The target was an Ead/Ea22-like family protein from Enterobacteriaceae.

Target sequence: MSNIDKQALREIAAAAVGAHERLSVMPPDDIFDISLAEGTQLDADITALNALNSAANPATVLALLASLEAAEKRIAELEAKLDSADKLQDSAFRHGLQHGFSLGQTDNQAGFEECLSAYGTGKGE

Starting minibinder sequence: SRELRRLVRMRAEQALPMLADMLAEAPGDSEEARRLREKIRRVSELLEQLKNDPGVDPEAIAREAKAIVRA

Predicted structure:
């Protein structure tokens, strides 16, 4: 049950959309009119809705929601990792640049700050 | 016939959610809501008769159900 056939469910739901719309506007007593010219379409519409109701049972709906929640949690984890990696990269660049200026024995704080500004601009693109 | 019984059963099973949707839209203490609850109750009873009694006439069930819903 952990492997929901999402494509099959999509196909069943797509087949039922028109049926749902037609039945939503039908006068309720018309459903009992056996001699209606639309009797075969009505039977097909009800059949499609019943197929959807069977496929979208409570267990399947809960499994879909659990799968969605797990995916959302994973996306948040990956976004946090990217943010952390991005901040680490910025810190490493700043540290390496500052160290390089110190080793070159030049007290050029303006040049250091220009390199930081250029890095931030290129990285934002 | 077996086909007619199946057809009437299928139609009654669909009528109940249609009535329930109308009830959900009705004001809770309204006369309309009271009538809709009664229609749901009576159609449900006819559906049980159709499901449980092989001798019941499906056409009579359909006529009675239609009259209930129209009222």
């Amino acid at each position: 049950m952990s492997n929901i056939d999402k494509q099959a469910l999509r196909e069943i739901a797509a087949a039922a959309v028109g049926a749902h719309e037609r039945l939503s506007v039908m006068p309720p007593d018309d459903i009992f009119d056996i001699s209606l010219a639309e009797g075969t379409q009505l039977d097909a519409d009800i059949t499609a809705l019943n197929a959807l109701n069977s496929a979208a049972n409570p267990a399947t709906v809960l499994a879909l929601l659990a799968s969605l929640e797990a995916a959302e949690k994973r996306i948040a984890e990956l976004e946090a990792k990217l943010d952390s990696a991005d901040k680490l990269q910025d810190s490493a660049f700043r540290h390496g640049l500052q160290h390089g200026f110190s080793l070159g024995q030049t007290d050029n704080q303006a040049g250091f700050e220009e390199c930081l500004s250029a890095y931030g601009t290129g990285k934002g693109e | 016939s077996r086909e007619l019984r199946r057809l009437v059963r299928m139609r009654a099973e669909q009528a109940l959610p249609m009535l329930a949707d109308m009830l959900a839209e009705a004001p809770g203490d309204s006369e309309e809501a009271r009538r809709l609850r009664e229609k749901i109750r009576r159609v449900s009873e006819l559906l049980e008769q159709l499901k449980n009694d092989p001798g019941v006439d499906p056409e009579a069930i359909a006529r009675e159900a239609k009259a209930i819903v129209r009222a």

All structures and mutation effects described here were predicted by computation, not measured in experiments.

The first step, L4M, was predicted to be neutral. Leu4, in helix 1 of the binder, only grazed the target's Ile34, whereas the longer methionine packed against it. The closer hydrophobic contact brought no clear benefit, and the starting design remained the parent sequence.

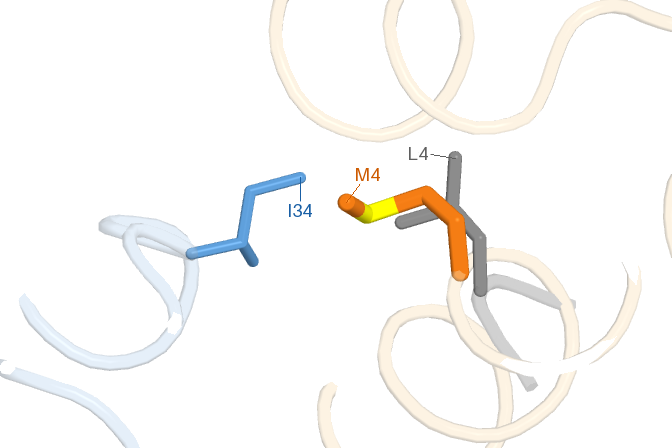
L4M beside target Ile34, with the old side chain in gray, the new one in orange and the target residue in blue. Throughout, dashed lines are the polar contacts of just the one model drawn; a bond that most other predictions lack is treated as absent in the text.

A65F, in helix 3, caused a large predicted loss of binding. Ala65 had rested against the target's Phe32, and with phenylalanine in its place the binder could not be positioned reliably on the target. A likely reading is that the space beside Phe32 had room for a methyl group but not for another aromatic ring. Alanine was kept.

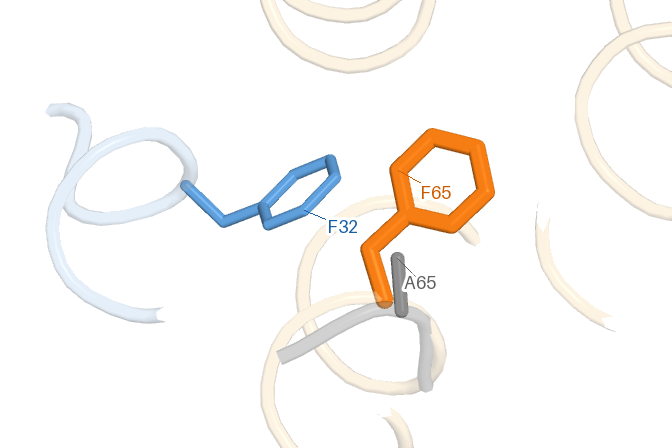
A65F laid onto the parent's pose, with target Phe32.

At the neighboring position, K66H left predicted binding about the same. Lys66 had packed against the target's Phe32 and formed a salt bridge with its Asp33. Histidine gave up the salt bridge but lay against target Asp29, Phe32 and Asp33, while the binder's Arg11 traded contact with target Phe32 for Leu36. The charge pair therefore seemed replaceable, but the mutation was not carried forward.

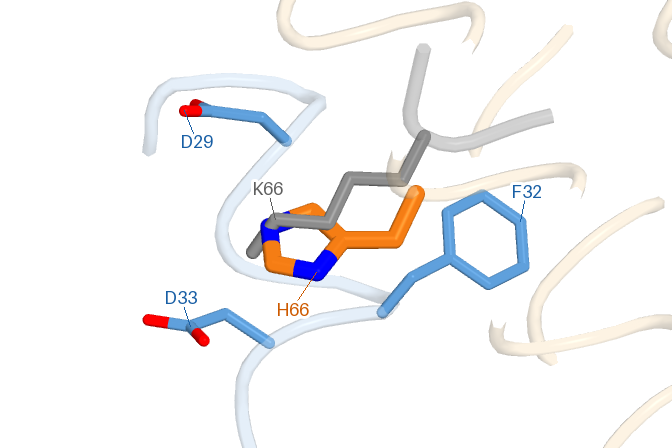
K66H with target Asp29, Phe32 and Asp33.

With R11L, in helix 1, predicted binding was much weaker. Arg11 had donated a hydrogen bond to the backbone of the target's Ile31, formed a salt bridge with Asp43, and packed against Ile31, Phe32 and Leu42. Leucine can supply hydrophobic surface, but it has neither the reach nor the polar end of arginine, which probably explains why no dependable model of the complex emerged. Arg11 stayed.

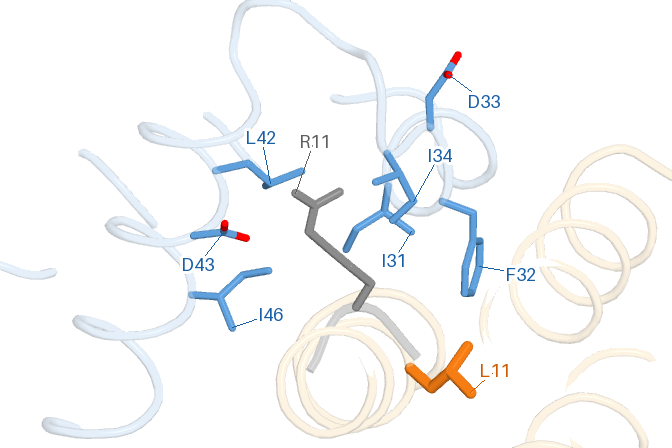
R11L superimposed on the parent's pose, among target residues including Ile31, Phe32, Leu42 and Asp43.

The M22I variant was also predicted to bind far more weakly. Met22, further along helix 1, had lain against the target's Pro28, and the variant's binding position was uncertain. Isoleucine is shorter than methionine and branches next to the backbone, so it may have fitted poorly, although this small contact hardly accounts for so large an effect. The mutation was dropped.

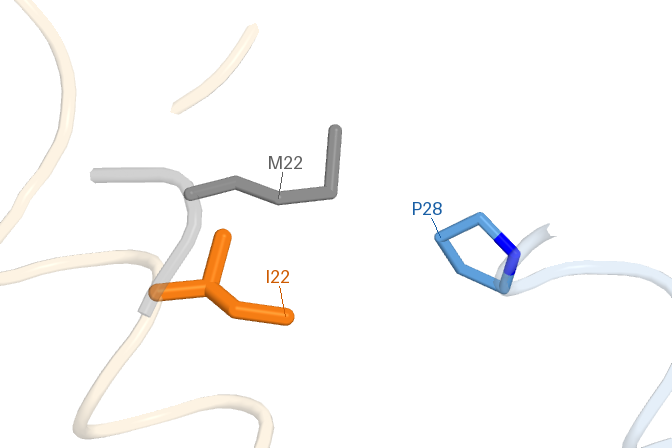
M22I laid onto the parent's pose, beside target Pro28.

The next step, L7H, made little difference to predicted binding. Leu7 in helix 1 had packed against the target's Ile34 and Asp43. Histidine only brushed target Leu36 and Asp43, while the binder's Arg11 picked up a contact with Leu36. This suggested that the leucine's packing contributed little. The parent sequence was unchanged.

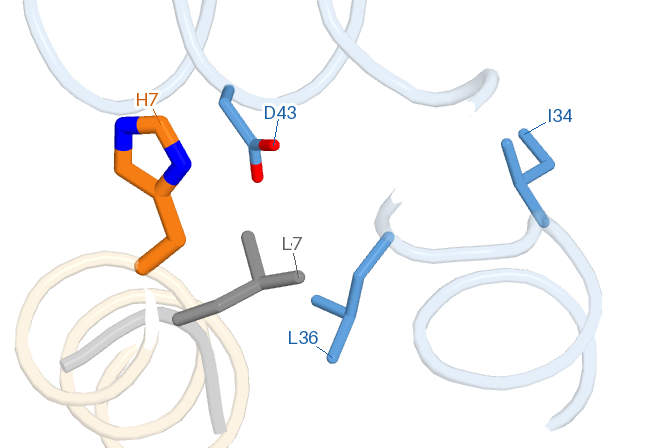
L7H with target Ile34, Leu36 and Asp43.

At the same position, L7R gave a predicted gain. Arginine lost the leucine's contact with target Ile34, but it hydrogen-bonded to the backbone of Leu36 and lay against Glu38 and Asp43. The binder's Lys66 also packed against target Asp33. A long, positively charged hydrogen-bond donor plausibly suited this loop and its acidic surroundings better than leucine or histidine had. L7R became part of the parent sequence.

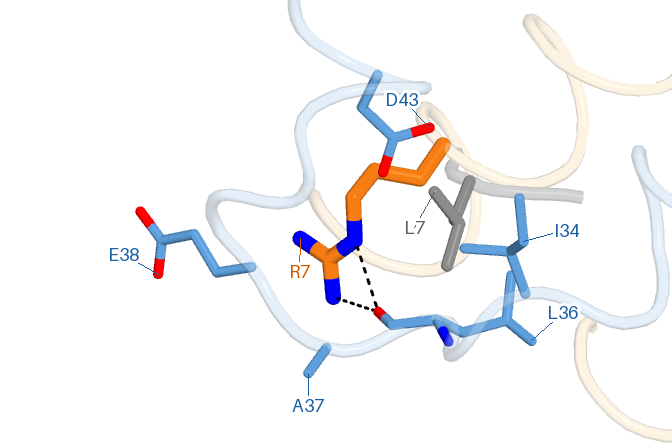
L7R with target Ile34, Leu36, Ala37, Glu38 and Asp43.

R7Y, made on this new parent, was predicted to be strongly deleterious. It removed the arginine that had bonded to the backbone of target Leu36 and lain along Glu38 and Asp43, and the variant could not be placed with confidence. Tyrosine can donate a hydrogen bond, but its rigid, uncharged ring was probably a poor substitute for a flexible cation here. Arg7 was retained.

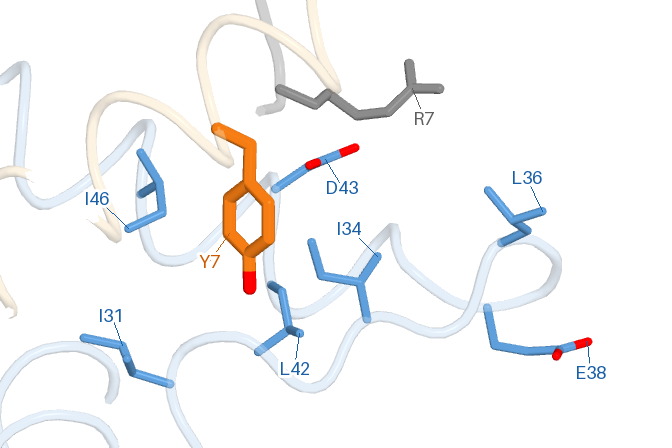
R7Y among target residues including Leu36, Glu38 and Asp43.

The A15L variant was predicted to bind more tightly. Ala15 in helix 1 had reached only the target's Phe32, whereas leucine spanned Pro28, Ile31 and Phe32. The binder's Val8 and Ala62 also came into contact with Phe32. The larger side chain appeared to fill space over a hydrophobic patch that alanine had left partly uncovered. A15L joined L7R in the parent sequence.

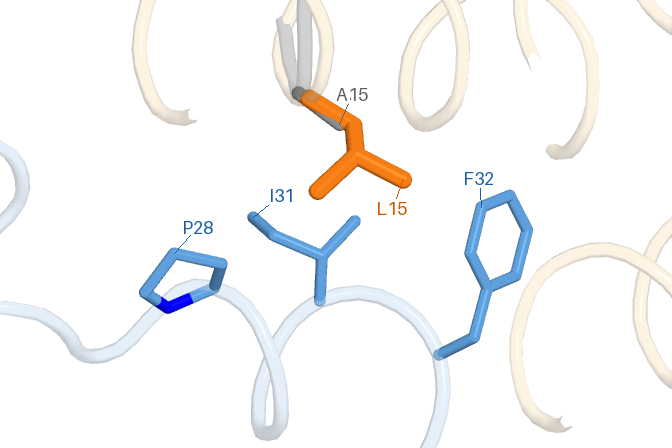
A15L with target Pro28, Ile31 and Phe32.

R7H then produced a large predicted loss. In this parent, Arg7 formed a salt bridge with the target's Glu38, in addition to its hydrogen bond to the Leu36 backbone and its packing on Glu38 and Asp43. Histidine kept only the Asp43 contact, and the binder's Lys66 no longer packed against target Asp33. Shorter and mostly uncharged, histidine had been a match for leucine but apparently could not do the work of arginine, which stayed.

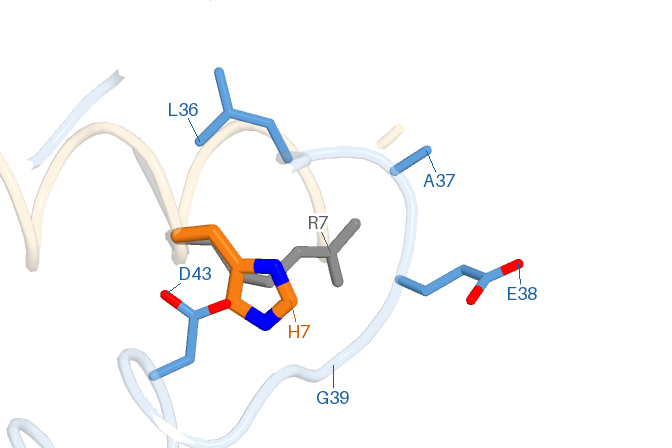
R7H with target Leu36, Ala37, Glu38, Gly39 and Asp43.

M18W, in helix 1, made predicted binding much weaker. Met18 had lain against the target's Met26, Pro28 and Ile31, and tryptophan exchanged Met26 for Leu23. Contacts shifted along the helix as well: binder Val8 lost target Phe32, Arg11 lost Ile34, and Gln14 moved from Ile46 to Ile31. New contacts by the binder's Arg7 and Arg70 did not compensate. The bulky indole may have disturbed the seating of the helix, and methionine was kept.

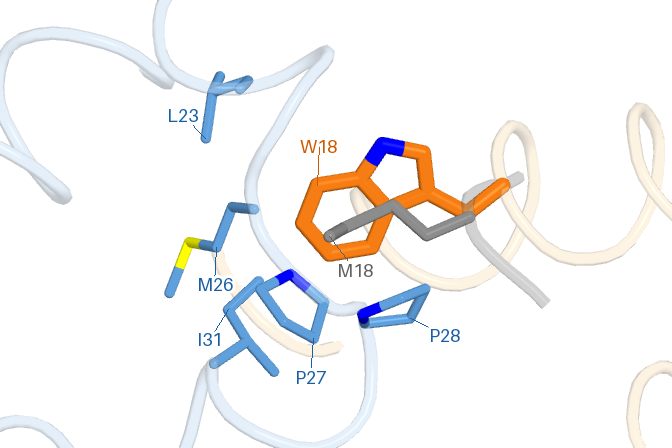
M18W with target Leu23, Met26, Pro27, Pro28 and Ile31.

In helix 3, R70L was predicted to be highly deleterious. Arg70 formed a salt bridge with the target's Asp33 in the parent, having paired with Asp29 in the starting design. The leucine variant yielded no trustworthy bound arrangement. Replacing a positive charge with a hydrophobic group beside these aspartates probably removed an important electrostatic attraction. The parent sequence kept Arg70.

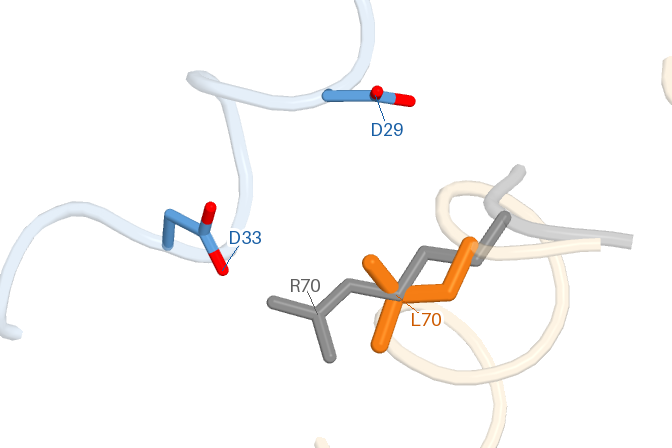
R70L overlaid on the parent's pose, with target Asp29 and Asp33.

A12M led to weaker predicted binding. Ala12 in helix 1 had only a glancing contact with the target's Phe32 in the parent, and methionine packed directly against the ring. However, the binder's Val8 and Leu15 both lost Phe32, and its Met18 lost target Ile31. Despite added contacts from binder Arg7 and Met10, the new side chain seemed to displace neighbors that had covered the patch better. It was not adopted.

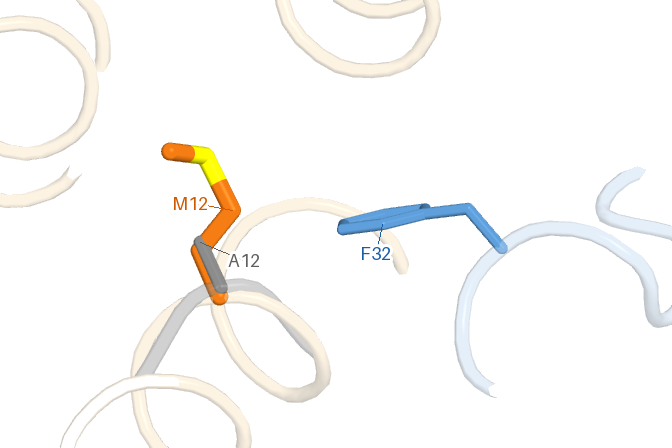
A12M beside target Phe32.

The L15I variant was predicted to bind much more weakly. Isoleucine still touched the target's Ile31 and Phe32 but no longer reached Pro28. Binder Arg11 lost its packing against target Ile34, and Lys66 its packing against Asp33, although the binder's Arg7 gained polar contacts. Because the two side chains are isomers, the result pointed to shape: a branch next to the backbone probably fitted this patch poorly. Leu15 remained.

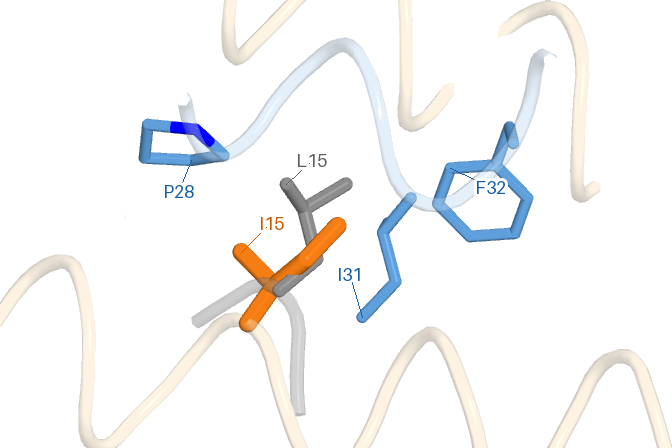
L15I with target Pro28, Ile31 and Phe32.

A large predicted loss followed from R11W. In this parent, Arg11 hydrogen-bonded to the backbone of the target's Ile31, Ile34 and Ser35, paired with Asp43, and packed among Ile31, Phe32, Ile34, Leu36 and Leu42. No convincing complex was obtained with tryptophan. Taken with R11L, this suggested that hydrophobic bulk could not replace a slender side chain ending in a charged group with several hydrogen-bond donors. Arginine was again kept.

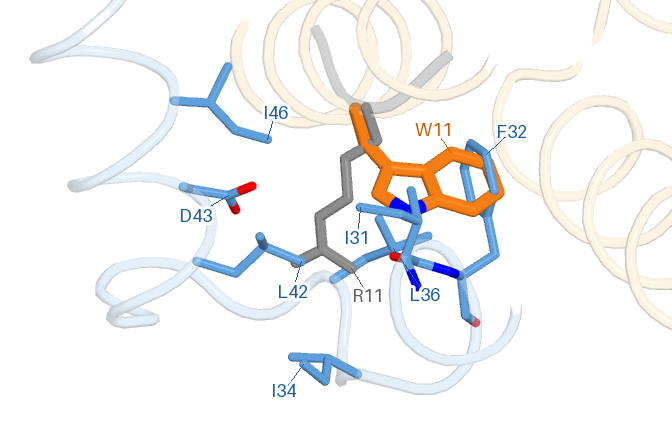
R11W laid onto the parent's pose, among target residues including Ile31, Phe32, Ile34, Leu42 and Asp43.

M10Q was predicted to be deleterious. Met10 in helix 1 had packed against the target's Asp43 and Ile46, whereas glutamine only skimmed these residues, Thr47 and Asn50. Binder Arg7 and Gln14 gained some packing, while Met18 and Lys66 lost some. Glutamine is about as long as methionine, so its polar amide was probably the drawback beside the target's hydrophobic Ile46. The mutation was set aside.

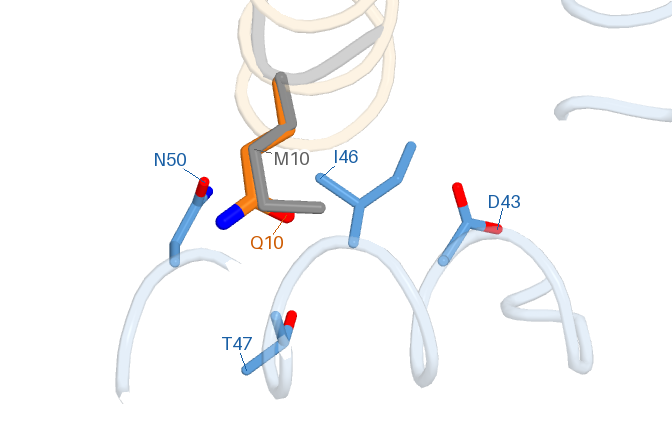
M10Q with target Asp43, Ile46, Thr47 and Asn50.

Predicted binding was also weaker with L19W, in helix 1. Both leucine and tryptophan lay against the target's Pro28, so the local contact did not explain the result. Elsewhere, binder Val8, Met18 and Val69 lost their contacts with target Phe32, Met26 and Pro28, respectively, while the binder's Arg7 gained polar interactions. The larger ring may have loosened the surrounding hydrophobic packing. Leu19 was retained.

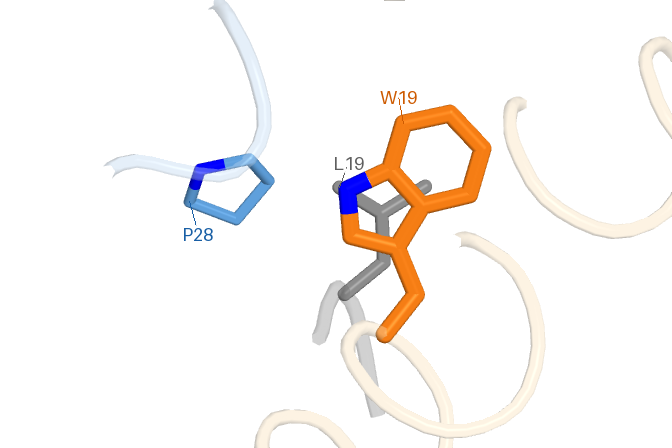
L19W beside target Pro28.

L15G resulted in a predicted loss and was not kept. Where leucine had covered the target's Pro28, Ile31 and Phe32, glycine scarcely met Ile31 and Phe32. Binder Val8 moved from target Phe32 to Ile34, and target Leu36 lost both the packing of binder Leu4 and the hydrogen bond from Arg7, although new polar contacts formed elsewhere. Glycine probably left the patch underfilled and may have made the helix less stable. The loss was smaller than with isoleucine, suggesting that a gap cost less here than an ill-fitting shape.

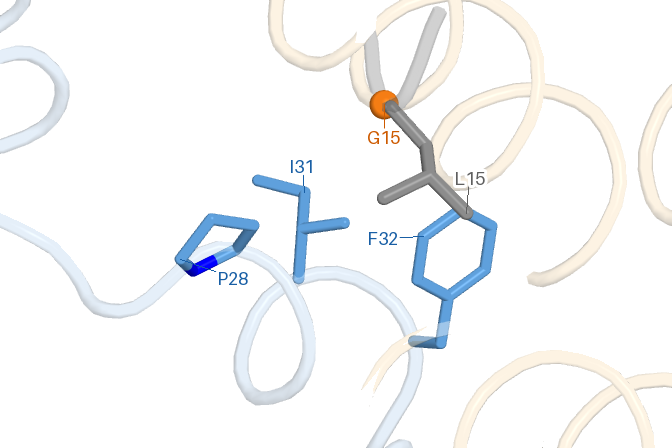
L15G with target Pro28, Ile31 and Phe32.

The best design overall carried L7R and A15L. It was predicted to bind much more tightly than the starting design, and its interface was modelled with moderate confidence.

Final sequence: SRELRRRVRMRAEQLLPMLADMLAEAPGDSEEARRLREKIRRVSELLEQLKNDPGVDPEAIAREAKAIVRA

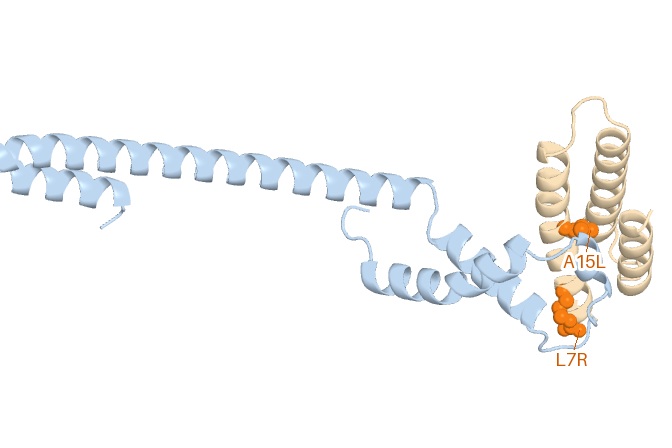
The whole final complex, with the target in pale blue, the binder in pale orange and the side chains introduced by L7R and A15L as orange spheres.

The predictions favored a binder that covered the target's hydrophobic Pro28, Ile31 and Phe32 with closely fitting nonpolar side chains. Leucine was the best residue tried at binder position 15, where alanine and glycine appeared too small and isoleucine poorly shaped. Around it, the models preferred binder Met18, Leu19 and Met22, with small alanines at positions 12 and 65 beside target Phe32. Nonpolar Met10 was favored over glutamine against target Ile46.

For the target's acidic residues and exposed backbone, the predictions favored arginines. Binder Arg7 engaged target Glu38 and the Leu36 backbone, Arg11 engaged Asp43 and the backbone of Ile31, Ile34 and Ser35, and Arg70 paired with Asp33. Binder positions 4 and 66 were more tolerant, accepting methionine and histidine, respectively. The predictions argued against replacing any of those arginines, placing large aromatic rings at positions 18, 19 or 65, or using isoleucine at positions 15 or 22.